The target is a transmembrane protein from Pseudomonadota, possibly just one domain of it: MSVVLASVAFWAAARLTLVGDLGKPEIVHFKARFKRLKTSERKQLEADLTAKKITDKEFLDRLLVDWELKDKAGSAVPYTEQQRAELVEDWDGFEAALVEAYFENGRKAREAAEVAKNSEPPSATTI

The starting binder is a nanobody: EVQLVESGGGLVQAGGSLRLSCVASGIRFGSYLMAWYRQPPGNERDWVATISLFRKIYADSVKGRFTVSRDNAKNTLYLQMNSLEPEDTATYYCWDYDRQIWGQGTLVTVSS

Predicted structure:
């Protein structure tokens, strides 16, 4: 059994931008949960997406495990494969918003690491 | 402190083109979600275009004529405006959704 340093999945903020009422933009905020892959597997999967060797759907099939999403009435939208397929069909940009959440979460982590490196170091127990 | 500075506005004849720039200064990392808005004289600020990592979306009034893009290495957001019409006359602002800040604006005047 390998050493476990963190949970096997993580939450990322997701934002779907839609054309709303009277042509005004609307942003739907939600959360998506992604599987934490081993480093080599993650790097390969990301490279395959960038190289167009796999689709957004294939990428998300490997990584997406849950969401916290509410409909307009405020009711939770259950995470199921069927519901995901319906949302992707019904809401332009929904699939892209999920992929963007994944990459934006990584970007935020790199920003946080860069800020920490350029300021007075925290105590020796920080990452 | 982070500031957004628009440029490229000016006077142009109808049918002409302009490219606006919005440079983010005082940052180390670009924002993921940014937009262009415009405010015609005496009117409220209207949405023009939004850009995310993988998507660009446009208001109906500018679709097919305007193109939003960005250069992350320069922390610069662009708006290419083609086939300009007098109703495009406005002060154009960039908006950074992540940081919740506006630029100062650049005036575009389209004469008939």
């Amino acid at each position: 059994m390998s050493v476990v340093l963190a949970s096997v999945a993580f939450w990322a903020a997701a934002r779907l931008t839609l054309v709303g009422d009277l042509g005004k933009p609307e942003i739907v905020h939600f959360k998506a949960r992604f599987k934490r892959l081993k480093t080599s597997e993650r790097k390969q999967l990301e490279a395959d997406l960038t190289a167009k060797k796999i689709t957004d759907k294939e990428f998300l099939d490997r990584l997406l495990v849950d969401w916290e999403l509410k409909d307009k009435a405020g009711s939770a939208v259950p995470y199921t494969e069927q519901q995901r397929a319906e949302l992707v069909e019904d809401w332009d940009g929904f699939e892209a918003a999920l992929v963007e959440a994944y990459f934006e979460n990584g970007r935020k982590a790199r920003e946080a690491a860069e800020v920490a490196k350029n300021s007075e170091p925290p105590s020796a127990t920080t990452i | 402190e982070v500031q957004l500075v628009e440029s490229g506005g000016g006077l142009v004849q109808a049918g002409g083109s302009l490219r606006l720039s919005c440079v983010a200064s005082g940052i180390r990392f670009g924002s993921y979600l940014m937009a262009w808005y415009r405010q015609p004289p005496g009117n409220e600020r209207d949405w023009v275009a939004t850009i995310s990592l993988f998507r660009k979306i446009y208001a109906d009034s500018v679709k097919g004529r305007f193109t939003v893009s960005r250069d992350n290495a320069k922390n610069t957001l662009y708006l290419q405006m083609n086939s300009l019409e007098p109703e495009d006359t406005a002060t154009y602002y960039c908006w950074d959704y992540d940081r919740q800040i506006w630029g100062q604006g650049t005036l575009v005047t389209v004469s008939s």

The site spans a helical face of the target, where A96, V99 and F103 lie among the charged E100, E104, R107, K108 and E111, along with strands bearing R15, T17, V19, P25 and I27 and a loop bearing D92 and G93. Numbering runs sequentially along each chain, not by an antibody scheme. Every structure and outcome here is computed, and none is measured.

Is it true that Y32R and L33Q in CDR1, with Y58I in CDR2, would leave binding unaffected?

Prediction: No, binding would drop sharply. Originally Y32 and L33 rest against target R15, Y32 also meets target E104, and Y58 grazes target V19. The variant cannot be placed reliably, perhaps because R15 repels the new arginine.

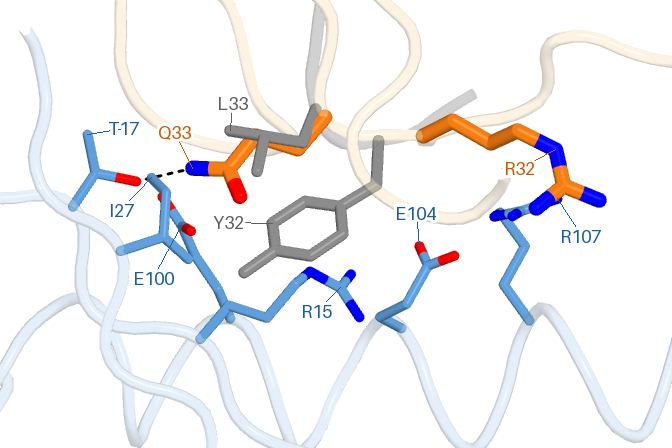
Y32R and L33Q near target R15 and E104, with old side chains gray, new ones orange and target residues blue. Each close-up shows one of several predicted models, with close polar atoms joined by dashes; the discussion ignores those that don't recur across predictions.

Does pairing F29N with G30N in CDR1 strengthen binding?

Prediction: No, binding gets weaker. N30 keeps glycine's backbone hydrogen bond to target R107 and adds a bond to target E111. However, N29 only brushes E111, and losing phenylalanine's packing against target E111 and E114 may outweigh that gain.

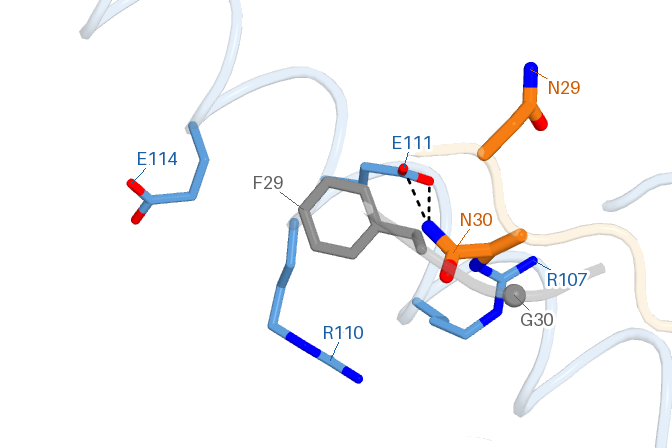
F29N and G30N near target R107, E111 and E114.

I need a binder at least as good as the running best. Does the design with L53E, R55L and Y58R clear that bar?

Prediction: No, it falls far short, and no dependable complex emerges. L53E puts an acid where leucine lies against target E100, while R55L removes the side chain that pairs with target D92 and bonds to the backbone of target T17. Either could be costly.

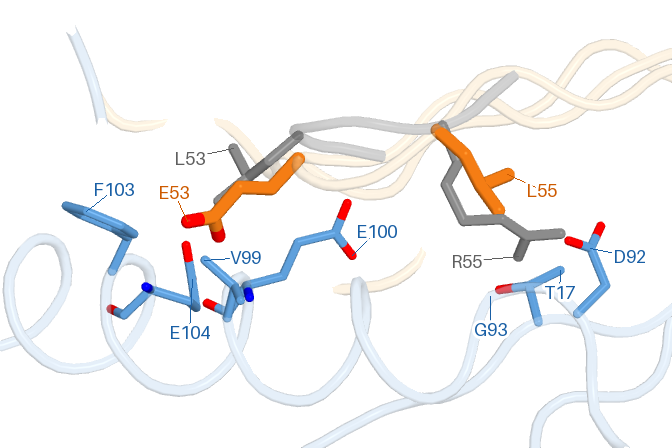
L53E and R55L near target T17, D92 and E100.

Would S52D alone leave binding unchanged?

Prediction: No, binding would fall steeply. This CDR2 serine hydrogen-bonds to target E100. With aspartate, the binder finds no convincing fit, probably because a hydrogen-bond donor becomes a negative charge facing another.

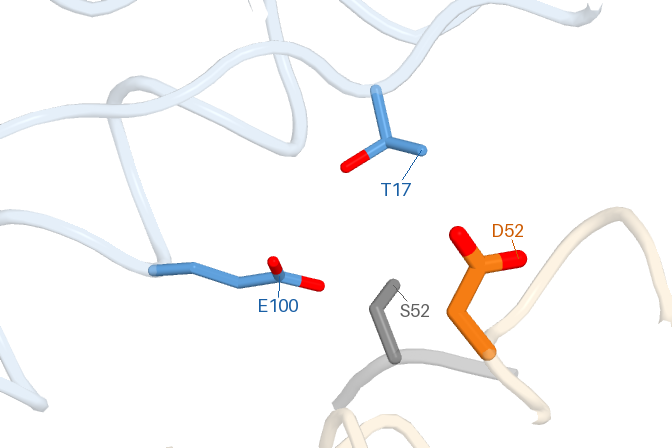
S52D near target T17 and E100.

Do L53R and F54Y tighten binding?

Prediction: No, binding gets much weaker. Both original residues press against target E100 and bond to it through their backbones, and F54 also contacts target V99 and F103. A hydroxyl may suit that hydrophobic patch poorly, but the variant's placement is too uncertain to blame either mutation.

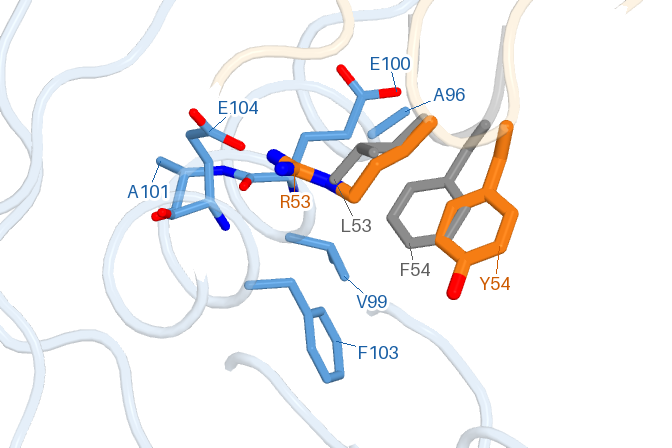
L53R and F54Y near target V99, E100 and F103.

Is a design combining Y32F with the CDR3 mutations Y97E and Q100K at least as good as the running best?

Prediction: Yes, it surpasses it, and all three mutations carry forward. Without its hydroxyl, ring 32 leaves target R15 and lies along target E104, R107 and K108. E97 touches target I27 as tyrosine does, and K100 has no lasting contact. Binder D98 also escapes the like charge of target E104, although binder L53 loses its backbone bond. The credit cannot be divided.

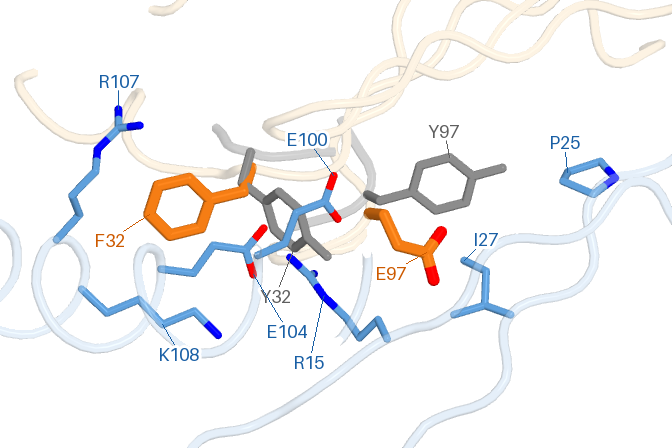
Y32F and Y97E near target I27, E104, R107 and K108.

Is it true that F32L, L33I and F54Y would make no difference to binding?

Prediction: No, binding would drop heavily, leaving no trustworthy pose. The design gives up the ring lying along the target helix, reshapes the side chain against target R15 and again brings a hydroxyl toward target V99 and F103. Any of these could spoil the packing.

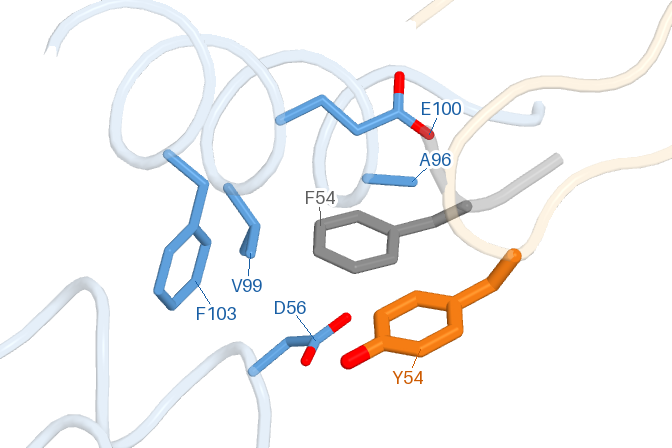
F54Y near target V99, E100 and F103.

Does G30N together with F54L strengthen binding?

Prediction: Yes, binding strengthens, and this becomes the running best. Where G30 only skims target E111, N30 hydrogen-bonds to it and makes a backbone bond to target R107. L54 trades contact with target F103 for A96 while holding on to V99 and E100. The added bonds are a plausible cause, though the mutations arrive together.

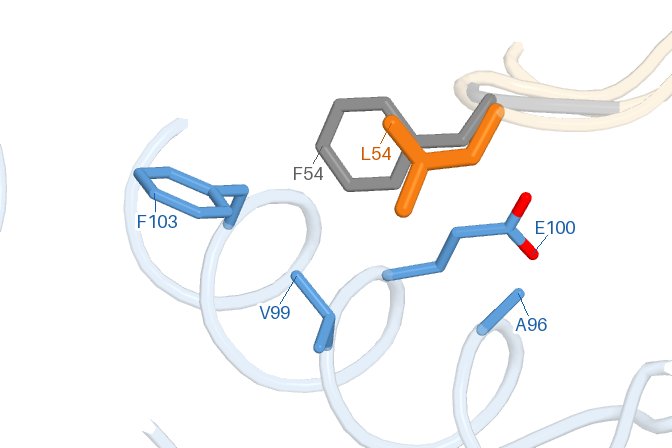
F54L near target A96, V99, E100 and F103.

Does the design with L33I and L53D measure up to the running best?

Prediction: No, it falls well below, with no reliable binding position. The leucines lean on target R15 and E100, respectively. An acid at 53 again risks repelling E100, and isoleucine at 33, branched closer to the backbone, may fit poorly too.

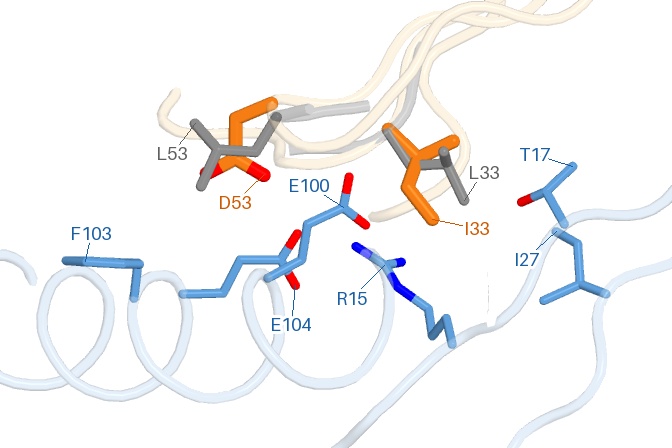
L33I and L53D near target R15, E100 and E104.

Would binding be indifferent to I57G in CDR2?

Prediction: No, binding would plunge. I57 sits against target T17 on a strand, and with glycine no clear complex forms. Removing the side chain likely sacrifices that packing and may loosen CDR2.

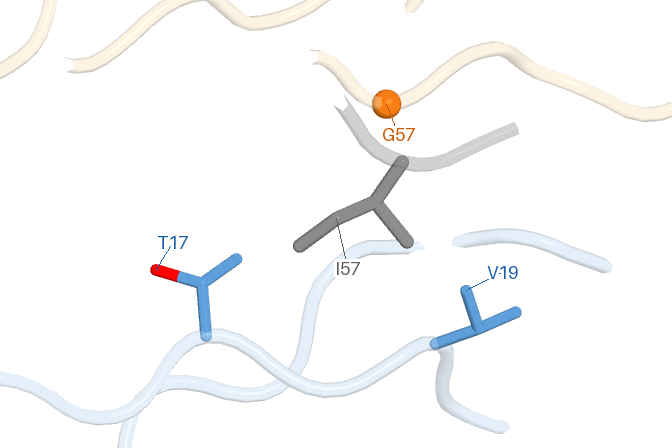
I57G near target T17 and V19.

Does F29N, made on the running best, improve binding?

Prediction: Yes, binding improves, and the mutation is kept. Here F29 has no stable contact to lose, whereas N29 settles against target E111 and binder N30 gains a backbone bond to that glutamate. This may explain why the same asparagine pair hurts the starting design, where F29 is engaged.

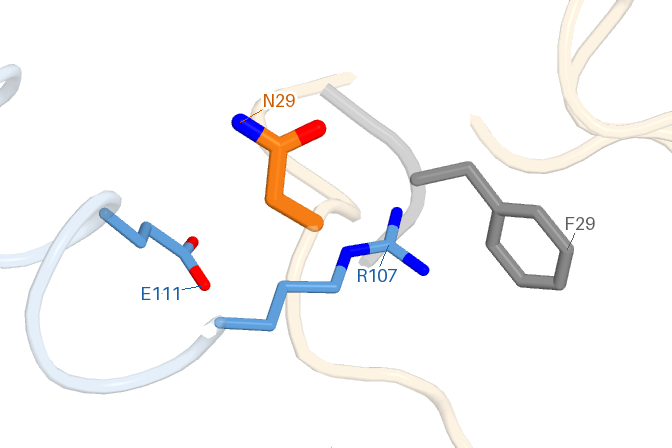
F29N near target R107 and E111.

Does I27Y in the binder's CDR1 hold its own against the running best?

Prediction: Yes, it roughly matches it, but is not adopted. The isoleucine hardly reaches target E111, and tyrosine finds no consistent partner, suggesting a peripheral position. Binder N30 switches its backbone bond from target E111 to R107.

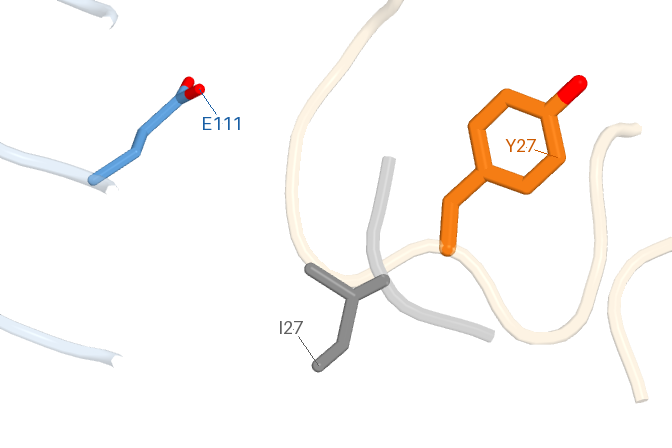
Binder I27Y near target E111.

Is it true that F32W, L54E and R55K would leave binding intact?

Prediction: No, binding would drop greatly, with no credible pose. Tryptophan may crowd the target helix, and glutamate brings a negative charge to where leucine meets target A96, V99 and E100. Lysine keeps arginine's charge but may be unable to link target D92 and T17.

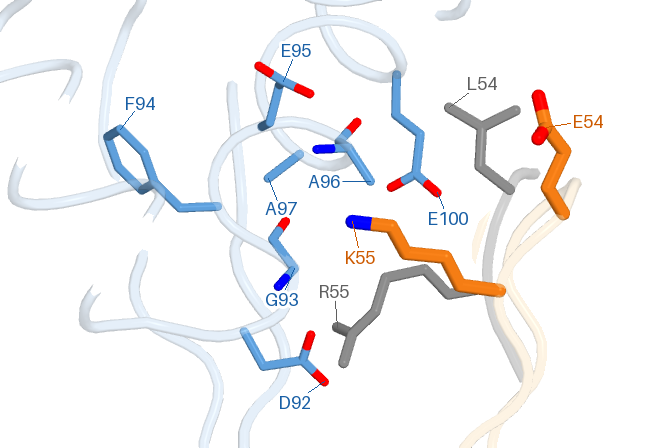
L54E and R55K near target D92, A96 and E100.

Do R55H and I57S strengthen binding?

Prediction: No, binding gets far weaker. The binder shifts, and H55 bonds to target D56 and E100 in place of arginine's links to D92 and T17. S57 loses isoleucine's contact with target T17. The new bonds apparently cannot replace the hold on the loop and strand.

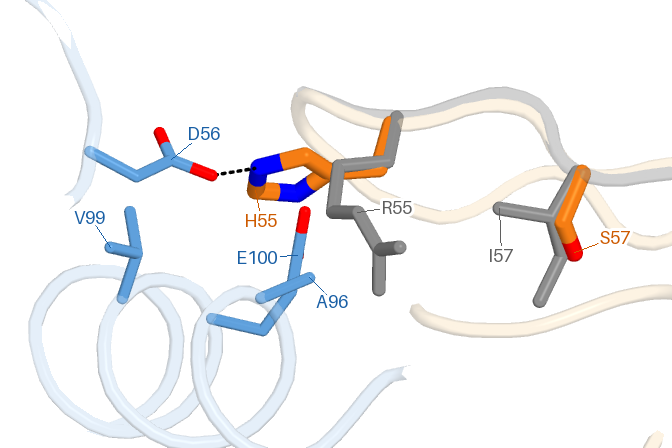
R55H and I57S near target D56, A96 and E100.

Does the reversion L54F keep pace with the running best?

Prediction: Yes, it is about level, and leucine stays. Phenylalanine reaches target F103 instead of A96, preserving the contacts with V99 and E100. Either hydrophobic residue seems to serve, which hints that G30N drives the earlier joint gain.

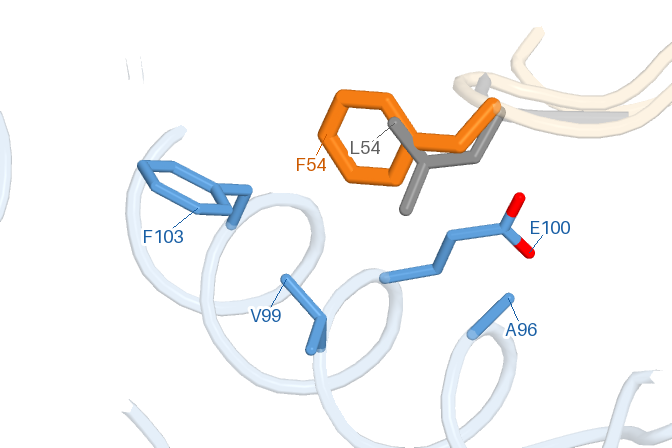
L54F near target A96, V99 and F103.

Would N30R with S52H leave binding where it is?

Prediction: No, binding would fall sharply. R30 exchanges a backbone bond to target E111 for a spot near the like charge of target R107. H52 bonds to both target E100 and E104, where serine reaches only E100. Repulsion at 30 or bulk at 52 may outweigh the extra bond.

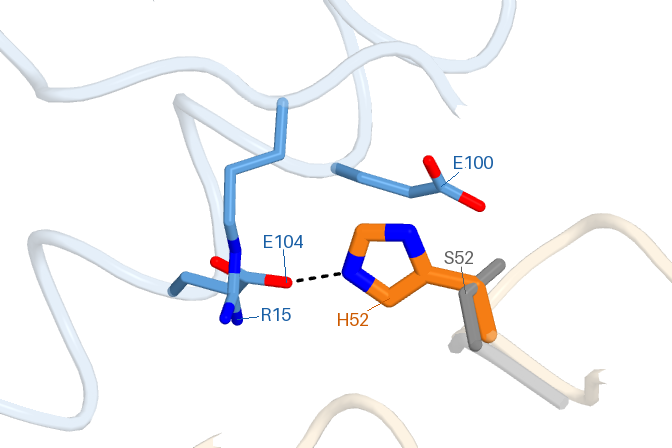
S52H near target R15, E100 and E104.

Do L53A, I57Y and D98P make binding stronger?

Prediction: No, binding weakens drastically, and the pose is unresolved. Alanine offers less surface to target E100, and tyrosine adds bulk at target T17. Proline removes CDR3's salt bridge to target R15 and constrains the backbone. Each could contribute.

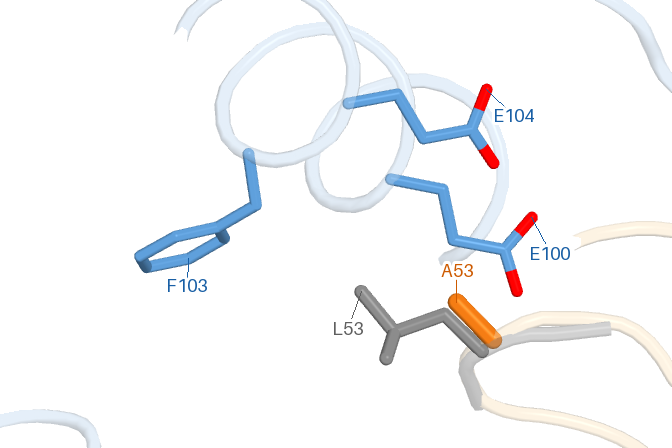
L53A near target E100, F103 and E104.

The best design overall carries F29N, G30N, Y32F, F54L, Y97E and Q100K: EVQLVESGGGLVQAGGSLRLSCVASGIRNNSFLMAWYRQPPGNERDWVATISLLRKIYADSVKGRFTVSRDNAKNTLYLQMNSLEPEDTATYYCWDEDRKIWGQGTLVTVSS

It is predicted to bind far better than the start, with moderate confidence in the modelled interface.

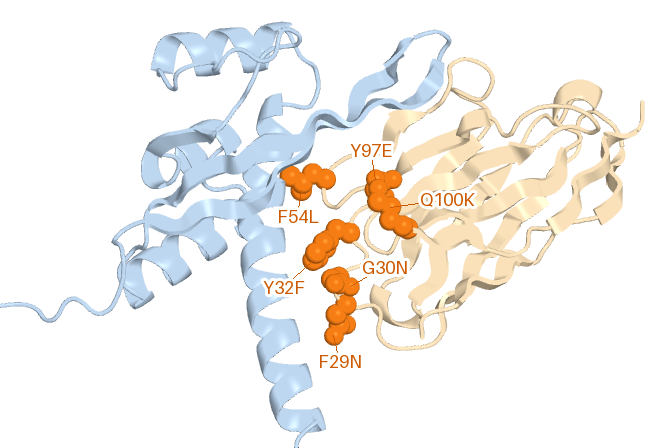
The final complex, with the target pale blue, the binder pale orange and the mutated side chains as orange spheres.

The predictions favor a binder whose CDR2 grips the target around E100: a small hydrogen-bond donor, serine, at 52, leucine at 53, and leucine or phenylalanine at 54. Arginine at 55 links target D92 and T17, and isoleucine at 57 covers T17. Single mutations give the clearest warnings, against an acid at 52 and against stripping the side chain from 57.

In CDR1, they favor phenylalanine at 32 along the target helix, and asparagines at 29 and 30 beside target E111 once F29 is no longer engaged. Binder L33 and D98 supply packing and an opposite charge to target R15. Acids at binder positions 53 and 54, tyrosine at 54, and arginine at 30, 32 or 53 look best avoided, although that evidence comes only from combined mutations.